Client: The target is a DUF6878 domain-containing protein from Alphaproteobacteria.

Target sequence: MTQATDFYAQMLESQRPAAEQRVETRAALLSELRTLGATSIEVQYEGYGDSGNVEDVVVTPDAITLTEELRRRVEDFGWDFAYALSPGFENNEGGYGELTWSLEADKIDVSHSNRYIASATTEHEGL

Starting minibinder: SRKRWIVPPAGNKYVLTLEDGELTVEVNGEPVIEIELEDGEIDLDEVRELLEEEVEGIEEFVIDRVLKAARRLN

Backbone model:
């Protein structure tokens, strides 16, 4: 059955090494986004307490609207790309960052910040 | 829609999506759980039961993280 064959192919794709899948996803997204006339994508992400989120996807020029399906694929790609650079960043105090994808140059820049706790001591004596 | 993303040490990616009164849990892009909310609340017991049924070999600490993320969506 066509439906069963589609599920089998989908299962095999999900078992491939993530890095290989990202290369193919990147190429597909690039082609689709360029066809829409997009020149840049910005993906803003965060995480703490053992989970994270993609907070925003900004498309340039801003007149372009992504379908929900395409937006989800961009979010998934942006998260996966950034996570591979800083695995585990969502644990404890977490972190956040911004992935900027120049679609004309096909160049990705990631700016990532990890959070940590620090203490500053003040003493009051002889009160 | 509201989402939480979890990547346990084993490398599987869990994505929880709350949209239109429905919670969806995907594992590596594959939907494994779809639950309709009751009175705007996620039934955490149901989530646990379905995770144990649908995700072969899921470890308790992963279940705990998924439930923690689900609570943050409530």
């Amino acid at each position: 059955m066509t439906q069963a064959t589609d599920f089998y192919a989908q299962m095999l794709e999900s078992q491939r090494p993530a890095a290989e899948q990202r290369v193919e996803t990147r190429a597909a997204l690039l082609s689709e986004l360029r066809t829409l006339g997009a020149t840049s994508i910005e993906v803003q992400y965060e995480g703490y307490g053992d989970s994270g989120n993609v907070e925003d996807v900004v498309v340039t020029p801003d007149a372009i609207t992504l379908t929900e399906e395409l937006r989800r694929r961009v979010e998934d790609f942006g998260w996966d790309f950034a996570y591979a650079l800083s695995p585990g960043f969502e644990n404890n105090e977490g972190g956040y960052g911004e992935l900027t994808w120049s679609l004309e140059a096909d160049k990705i820049d990631v700016s990532h910040s990890n959070r940590y706790i620090a203490s500053a001591t003040t003493e009051h004596e002889g009160l | 829609s509201r989402k939480r993303w979890i990547v346990p040490p084993a490398g599987n990616k869990y994505v929880l999506t709350l949209e239109d009164g429905e919670l969806t849990v995907e594992v590596n892009g594959e939907p494994v759980i779809e639950i309709e909310l009751e009175d705007g609340e996620i039934d955490l017991d149901e989530v646990r039961e379905l995770l144990e049924e649908e995700v072969e070999g899921i470890e308790e600490f992963v279940i705990d993280r998924v439930l923690k993320a689900a609570r943050r969506l409530n």

Consultant: All structures and binding effects here are predicted from modelled interfaces, not measured.

Client: Should Arg65His+Arg72Thr be considered a downgrade from the starting design?

Consultant: Yes, a large predicted downgrade. In the parent, binder Arg65 rests against target Asp50, and binder Arg72 hydrogen-bonds to target Tyr48 and Ser51. The variant has no reliable binding pose, though neither mutation can be blamed alone.

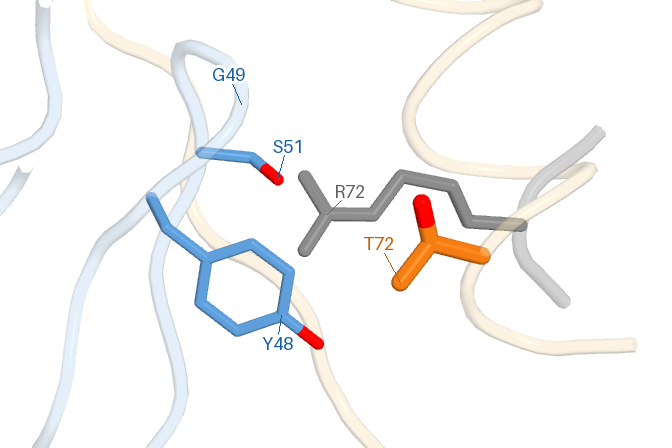
Arg72Thr is shown with target Tyr48, Gly49 and Ser51, with the old side chain gray, the new one orange and target residues blue. These views use one predicted model apiece and draw its polar contacts as dashes; only those that persist from model to model count as bonds in the text.

Client: How does Trp5Arg+Glu56Pro stack up against the parent?

Consultant: Ahead in predicted binding, so it becomes the parent. Binder Trp5 lay against a target patch including Val54, Glu75 and Trp79. Arginine keeps the backbone hydrogen bond to target Gly52 and the Trp79 contact, adding a hydrogen bond to Asn53 and a salt bridge to Asp76. Positive charge plausibly suits this acidic patch, but Glu56Pro, in a loop off the interface, may contribute.

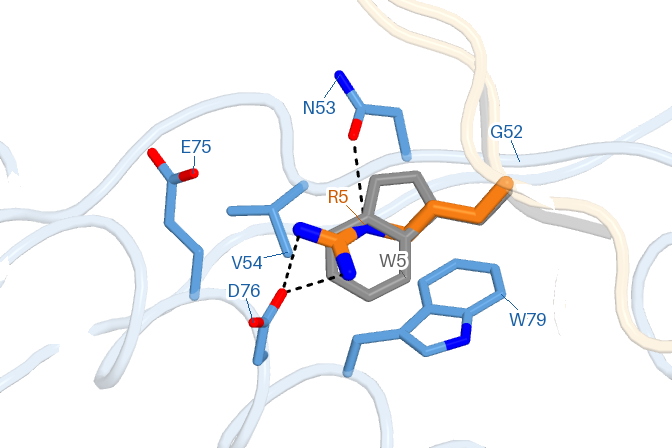
Trp5Arg is shown with target Gly52, Asn53, Asp76 and Trp79.

Client: Would swapping the parent for Ile6Met+Lys13Leu+Arg72Gln improve our hit?

Consultant: No, a major predicted setback, with no dependable pose. Binder Ile6 only grazed the target, but Lys13 paired with target Asp80, and binder Arg72 bonded to target Tyr48 and Ser51. Losing those polar links may be responsible.

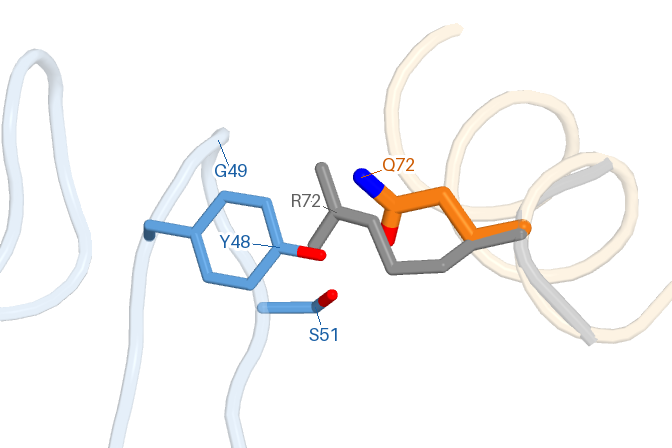
Arg72Gln is overlaid on the parent's pose beside target Tyr48, Gly49 and Ser51.

Client: True or false: Glu36Pro changes binding very little.

Consultant: False; predicted binding deteriorates sharply, and the pose becomes uncertain. Binder Glu36, in the fourth strand, has no lasting target contact to explain this. Proline lacks a backbone amide hydrogen and may disrupt the binder's sheet.

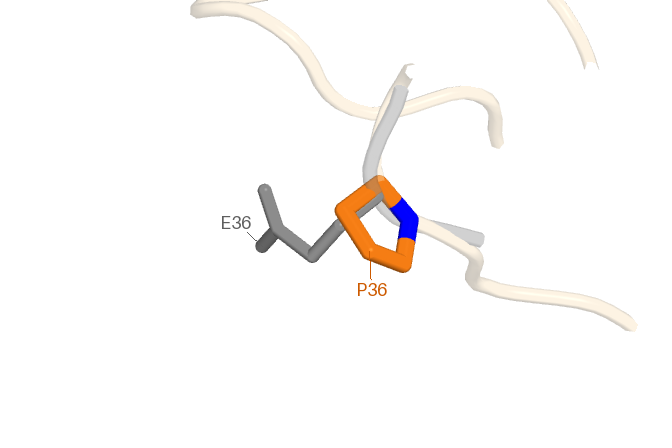
Glu36Pro is overlaid on the parent's pose, with no target residue close enough to draw.

Client: Is Pro9Val a tighter or a looser binder than the parent?

Consultant: Much tighter in the prediction, and it is carried forward. Neither residue steadily touches the target, but the pose shifts. Binder Arg4 leaves target Ser51 for salt bridges with Glu75 and Asp76. Binder Arg5 now meets target Glu46 and Ser51, while binder Ile6 takes over the backbone bond to target Gly52. Removing proline may let the first strand slide by one residue.

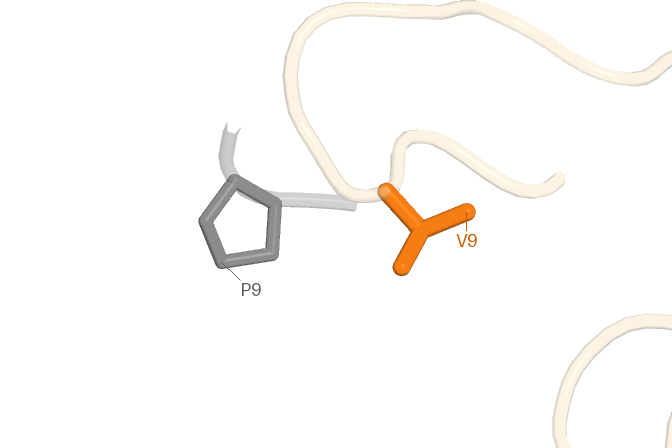
Pro9Val is shown with the old binder overlaid on the new pose and no target residue within drawing range.

Client: Is Arg5Lys+Lys68Arg something I'd regret ordering?

Consultant: Probably; predicted binding gets worse. Binder position 5 loses its salt bridge to target Glu46 and hydrogen bonds to Ser51, suggesting that charge cannot replace arginine's branched bonding group. Binder Arg68, in the second helix, still pairs with target Asp50 but loses the packing against Gly49, which may also matter.

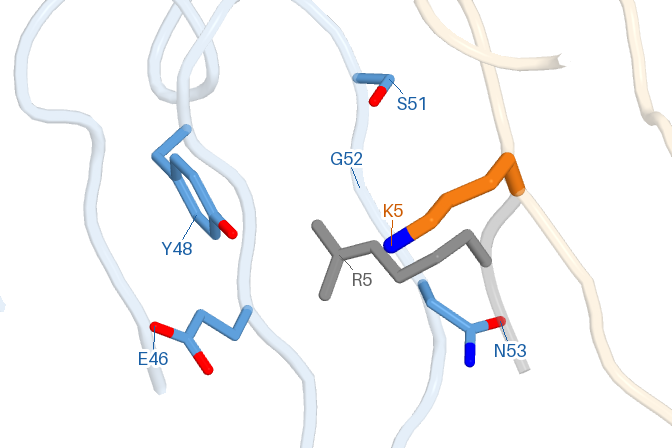
Arg5Lys is shown with target Glu46, Ser51 and Gly52.

Client: Should we count Arg2Lys+Val7Ala+Lys68Arg as a downgrade?

Consultant: Yes, a predicted downgrade. Binder position 2 switches its salt bridge from target Glu75 to Glu68, while binder position 7 still only brushes the surface. Binder Arg68 again lacks packing against target Gly49, and binder Ile6 loses its fit against target Gly52 and Asn53. Looser packing may explain the decline.

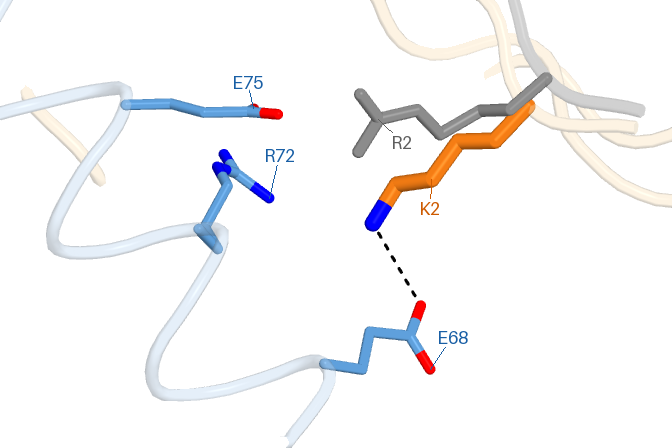
Arg2Lys is shown with target Glu68, Arg72 and Glu75.

Client: How does Arg5Glu+Pro8Glu+Lys68Asp compare with the parent?

Consultant: Far behind in predicted binding, without a credible pose. Binder Arg5 and Lys68 paired with target Glu46 and Asp50, so reversing their charges probably brings repulsion. The variant also gives up binder Pro8, which nestled against target Tyr83 and Glu90.

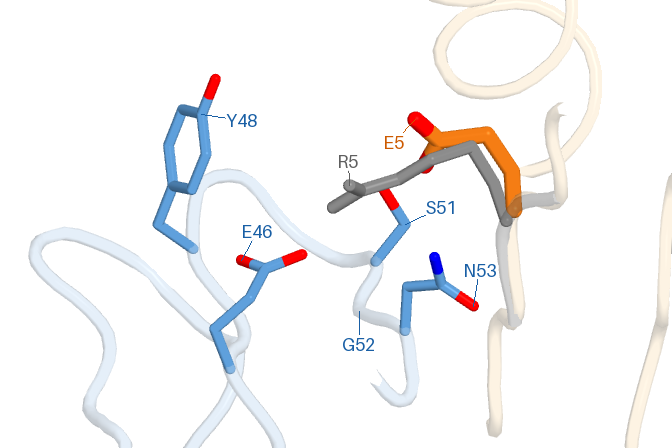
Arg5Glu is overlaid on the parent's pose near target Glu46, Ser51 and Gly52.

Client: Would switching to Val7Gln improve our hit?

Consultant: No, a large computed setback, leaving no reliable pose. Binder Val7 only skims target Asp50 and Ser51, so its contacts explain little. Valine favors strand structure and may help shape this binding segment.

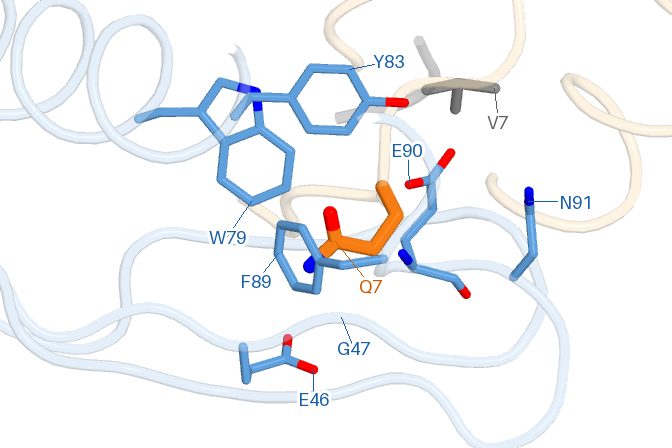
Val7Gln is overlaid on the parent's pose with target residues including Trp79, Tyr83 and Phe89.

Client: True or false: Arg2Asn+Ile6Gly+Lys68Ser makes little difference to binding.

Consultant: False; modelled binding falls steeply, with no settled pose. Binder Arg2 and Lys68 formed salt bridges to target Glu75 and Asp50, which neutral replacements cannot make. Binder Ile6 fitted against target Gly52, Asn53 and Trp79; glycine removes that side chain and may loosen the strand.

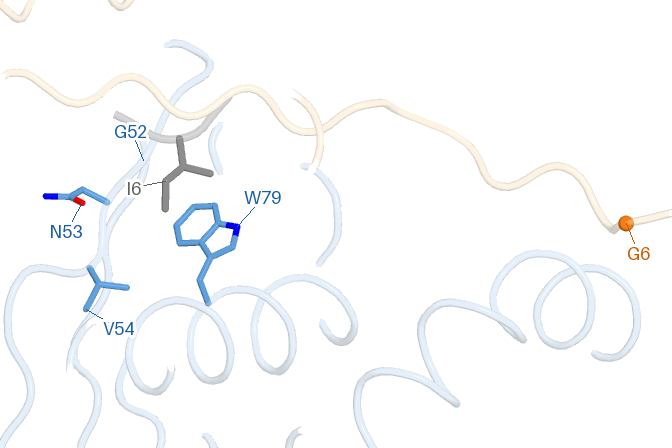
Ile6Gly is overlaid on the parent's pose beside target Gly52, Asn53, Val54 and Trp79.

Client: Does Arg4His+Lys68Phe+Ala69Asn bind more tightly or more loosely?

Consultant: Far more loosely, by prediction. Binder His4 trades salt bridges for contacts with target Asn53 and Val54, and binder Asn69 gains a hydrogen bond to target Ser51. However, binder Phe68 loses target Gly49 and Asp50, and binder Arg72 loses contacts with target Tyr48. A poorly anchored helix is one possible cause.

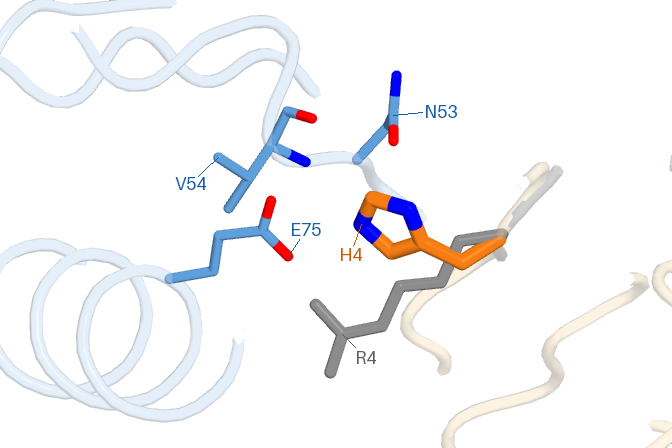
Arg4His is shown near target Asn53, Val54 and Glu75, with the old binder overlaid on the new pose.

Client: Would I regret ordering Arg4Ser+Arg65Val+Arg72Val?

Consultant: No, it improves predicted binding and becomes the parent. Binder Ser4 gives up the salt bridges to target Glu75 and Asp76, binder Val65 merely grazes target Asp50, and binder Val72 lets go of target Tyr48 and Ser51. These losses don't explain the gain, but they suggest those arginines are dispensable in this pose.

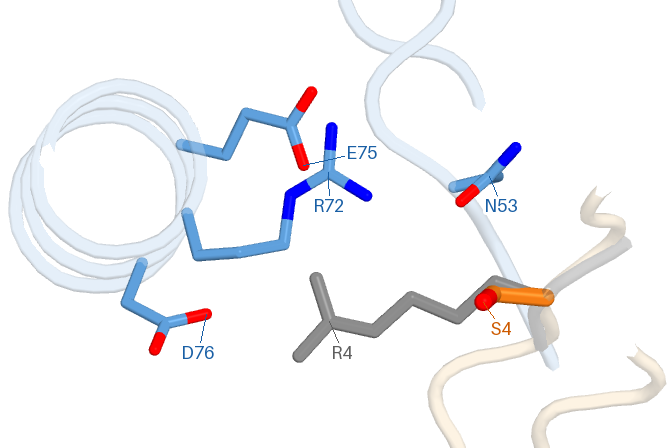
Arg4Ser is shown with target Asn53, Arg72, Glu75 and Asp76.

Client: Should Arg5Gln+Lys13Glu+Glu19Asp be considered a downgrade?

Consultant: Yes, a severe predicted downgrade, with no trustworthy pose. Binder Gln5 cannot form a salt bridge with target Glu46, and binder Glu13 probably repels target Asp80, lysine's former partner. Binder position 19, near target Glu68 in the parent, stays negative.

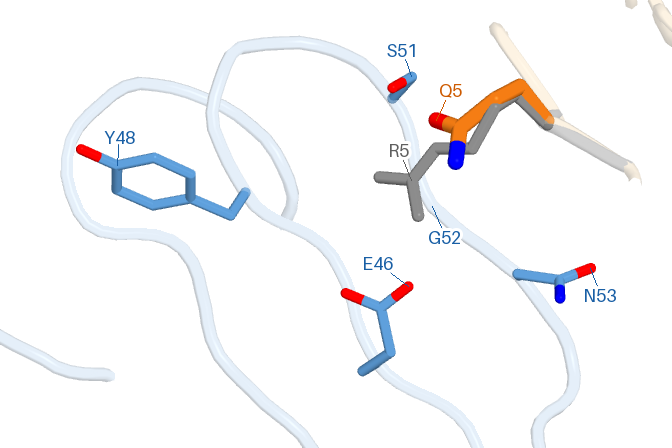
Arg5Gln is overlaid on the parent's pose beside target Glu46, Ser51 and Gly52.

Client: How does Lys68Tyr stack up against the parent?

Consultant: Far behind in computed binding. Binder Lys68 pairs with target Asp50 and hydrogen-bonds to the Gly49 backbone, whereas tyrosine hardly reaches Gly49. Binder Ile6 also loses its packing against target Asn53. This lone mutation is the clearest evidence that a flexible, positive side chain suits the target's acidic loop.

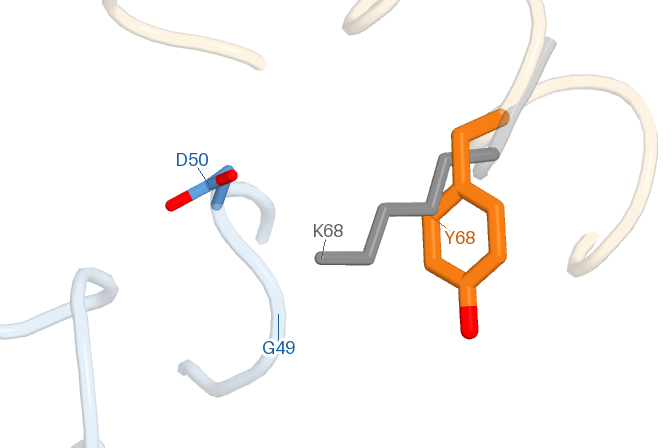
Lys68Tyr is shown with target Gly49 and Asp50.

Client: Would replacing the parent with Glu19Tyr improve our hit?

Consultant: No, it's predicted to be a lateral change, so the parent stays. Binder Glu19, in the second strand, sits near the similarly charged target Glu68, while tyrosine makes no persistent contact. Any repulsion there seems to cost little.

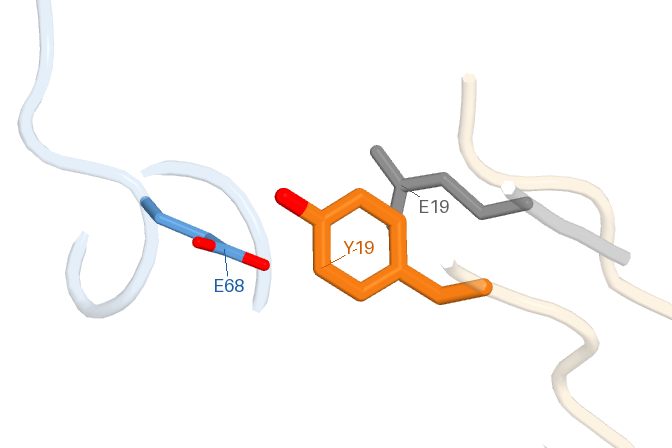
Glu19Tyr is shown with target Glu68.

Client: True or false: Arg5Ser+Lys13Gly changes binding very little.

Consultant: False; predicted binding deteriorates greatly, and no convincing pose emerges. Neither small, neutral replacement can keep the salt bridges to target Glu46 and Asp80, and glycine may also weaken the binder's second strand.

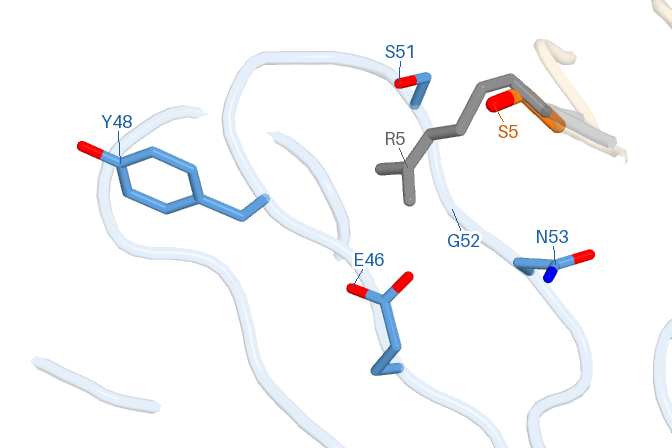
Arg5Ser is overlaid on the parent's pose near target Glu46, Ser51 and Gly52.

Client: Which design comes out best overall?

Consultant: The one carrying Arg4Ser+Trp5Arg+Pro9Val+Glu56Pro+Arg65Val+Arg72Val. It has a confidently modelled interface and is predicted to bind far better than the start.

Its sequence is: SRKSRIVPVAGNKYVLTLEDGELTVEVNGEPVIEIELEDGEIDLDEVRELLEEEVPGIEEFVIDVVLKAARVLN

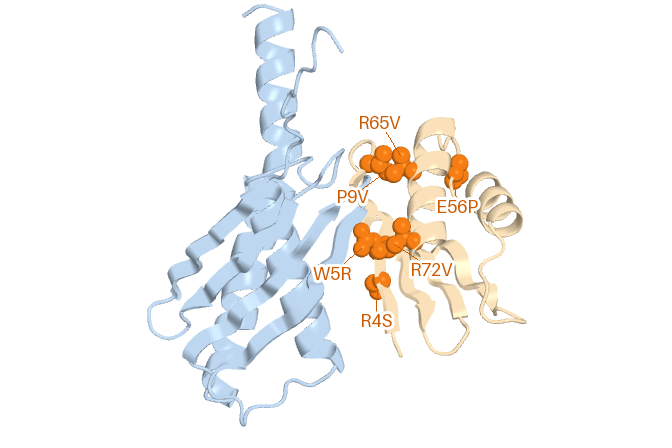
The final complex shows the target in pale blue and the binder in pale orange, with side chains that differ from the start as orange spheres.

Client: What does this target want from a binder?

Consultant: The predictions favor a strand bonded to the backbone of target Gly52, with well-placed positive charges around it. Binder Arg5 engages target Glu46 and Ser51, binder Lys13 pairs with target Asp80, and binder Lys68 holds target Gly49 and Asp50. Nonpolar side chains supply packing: binder Ile6 against target Trp79, and binder Pro8 against target Tyr83. Valine is favored at binder positions 7 and 9, perhaps for strand shape.

They argue against proline at binder position 36 and against removing or reversing the charges at 5, 13 and 68, though of those three only 68 is changed alone. Even variants exchanging lysine and arginine fall behind. More contacts are not automatically better, since predicted binding improves when the binder's arginines at 4, 65 and 72 are replaced together in the shifted pose.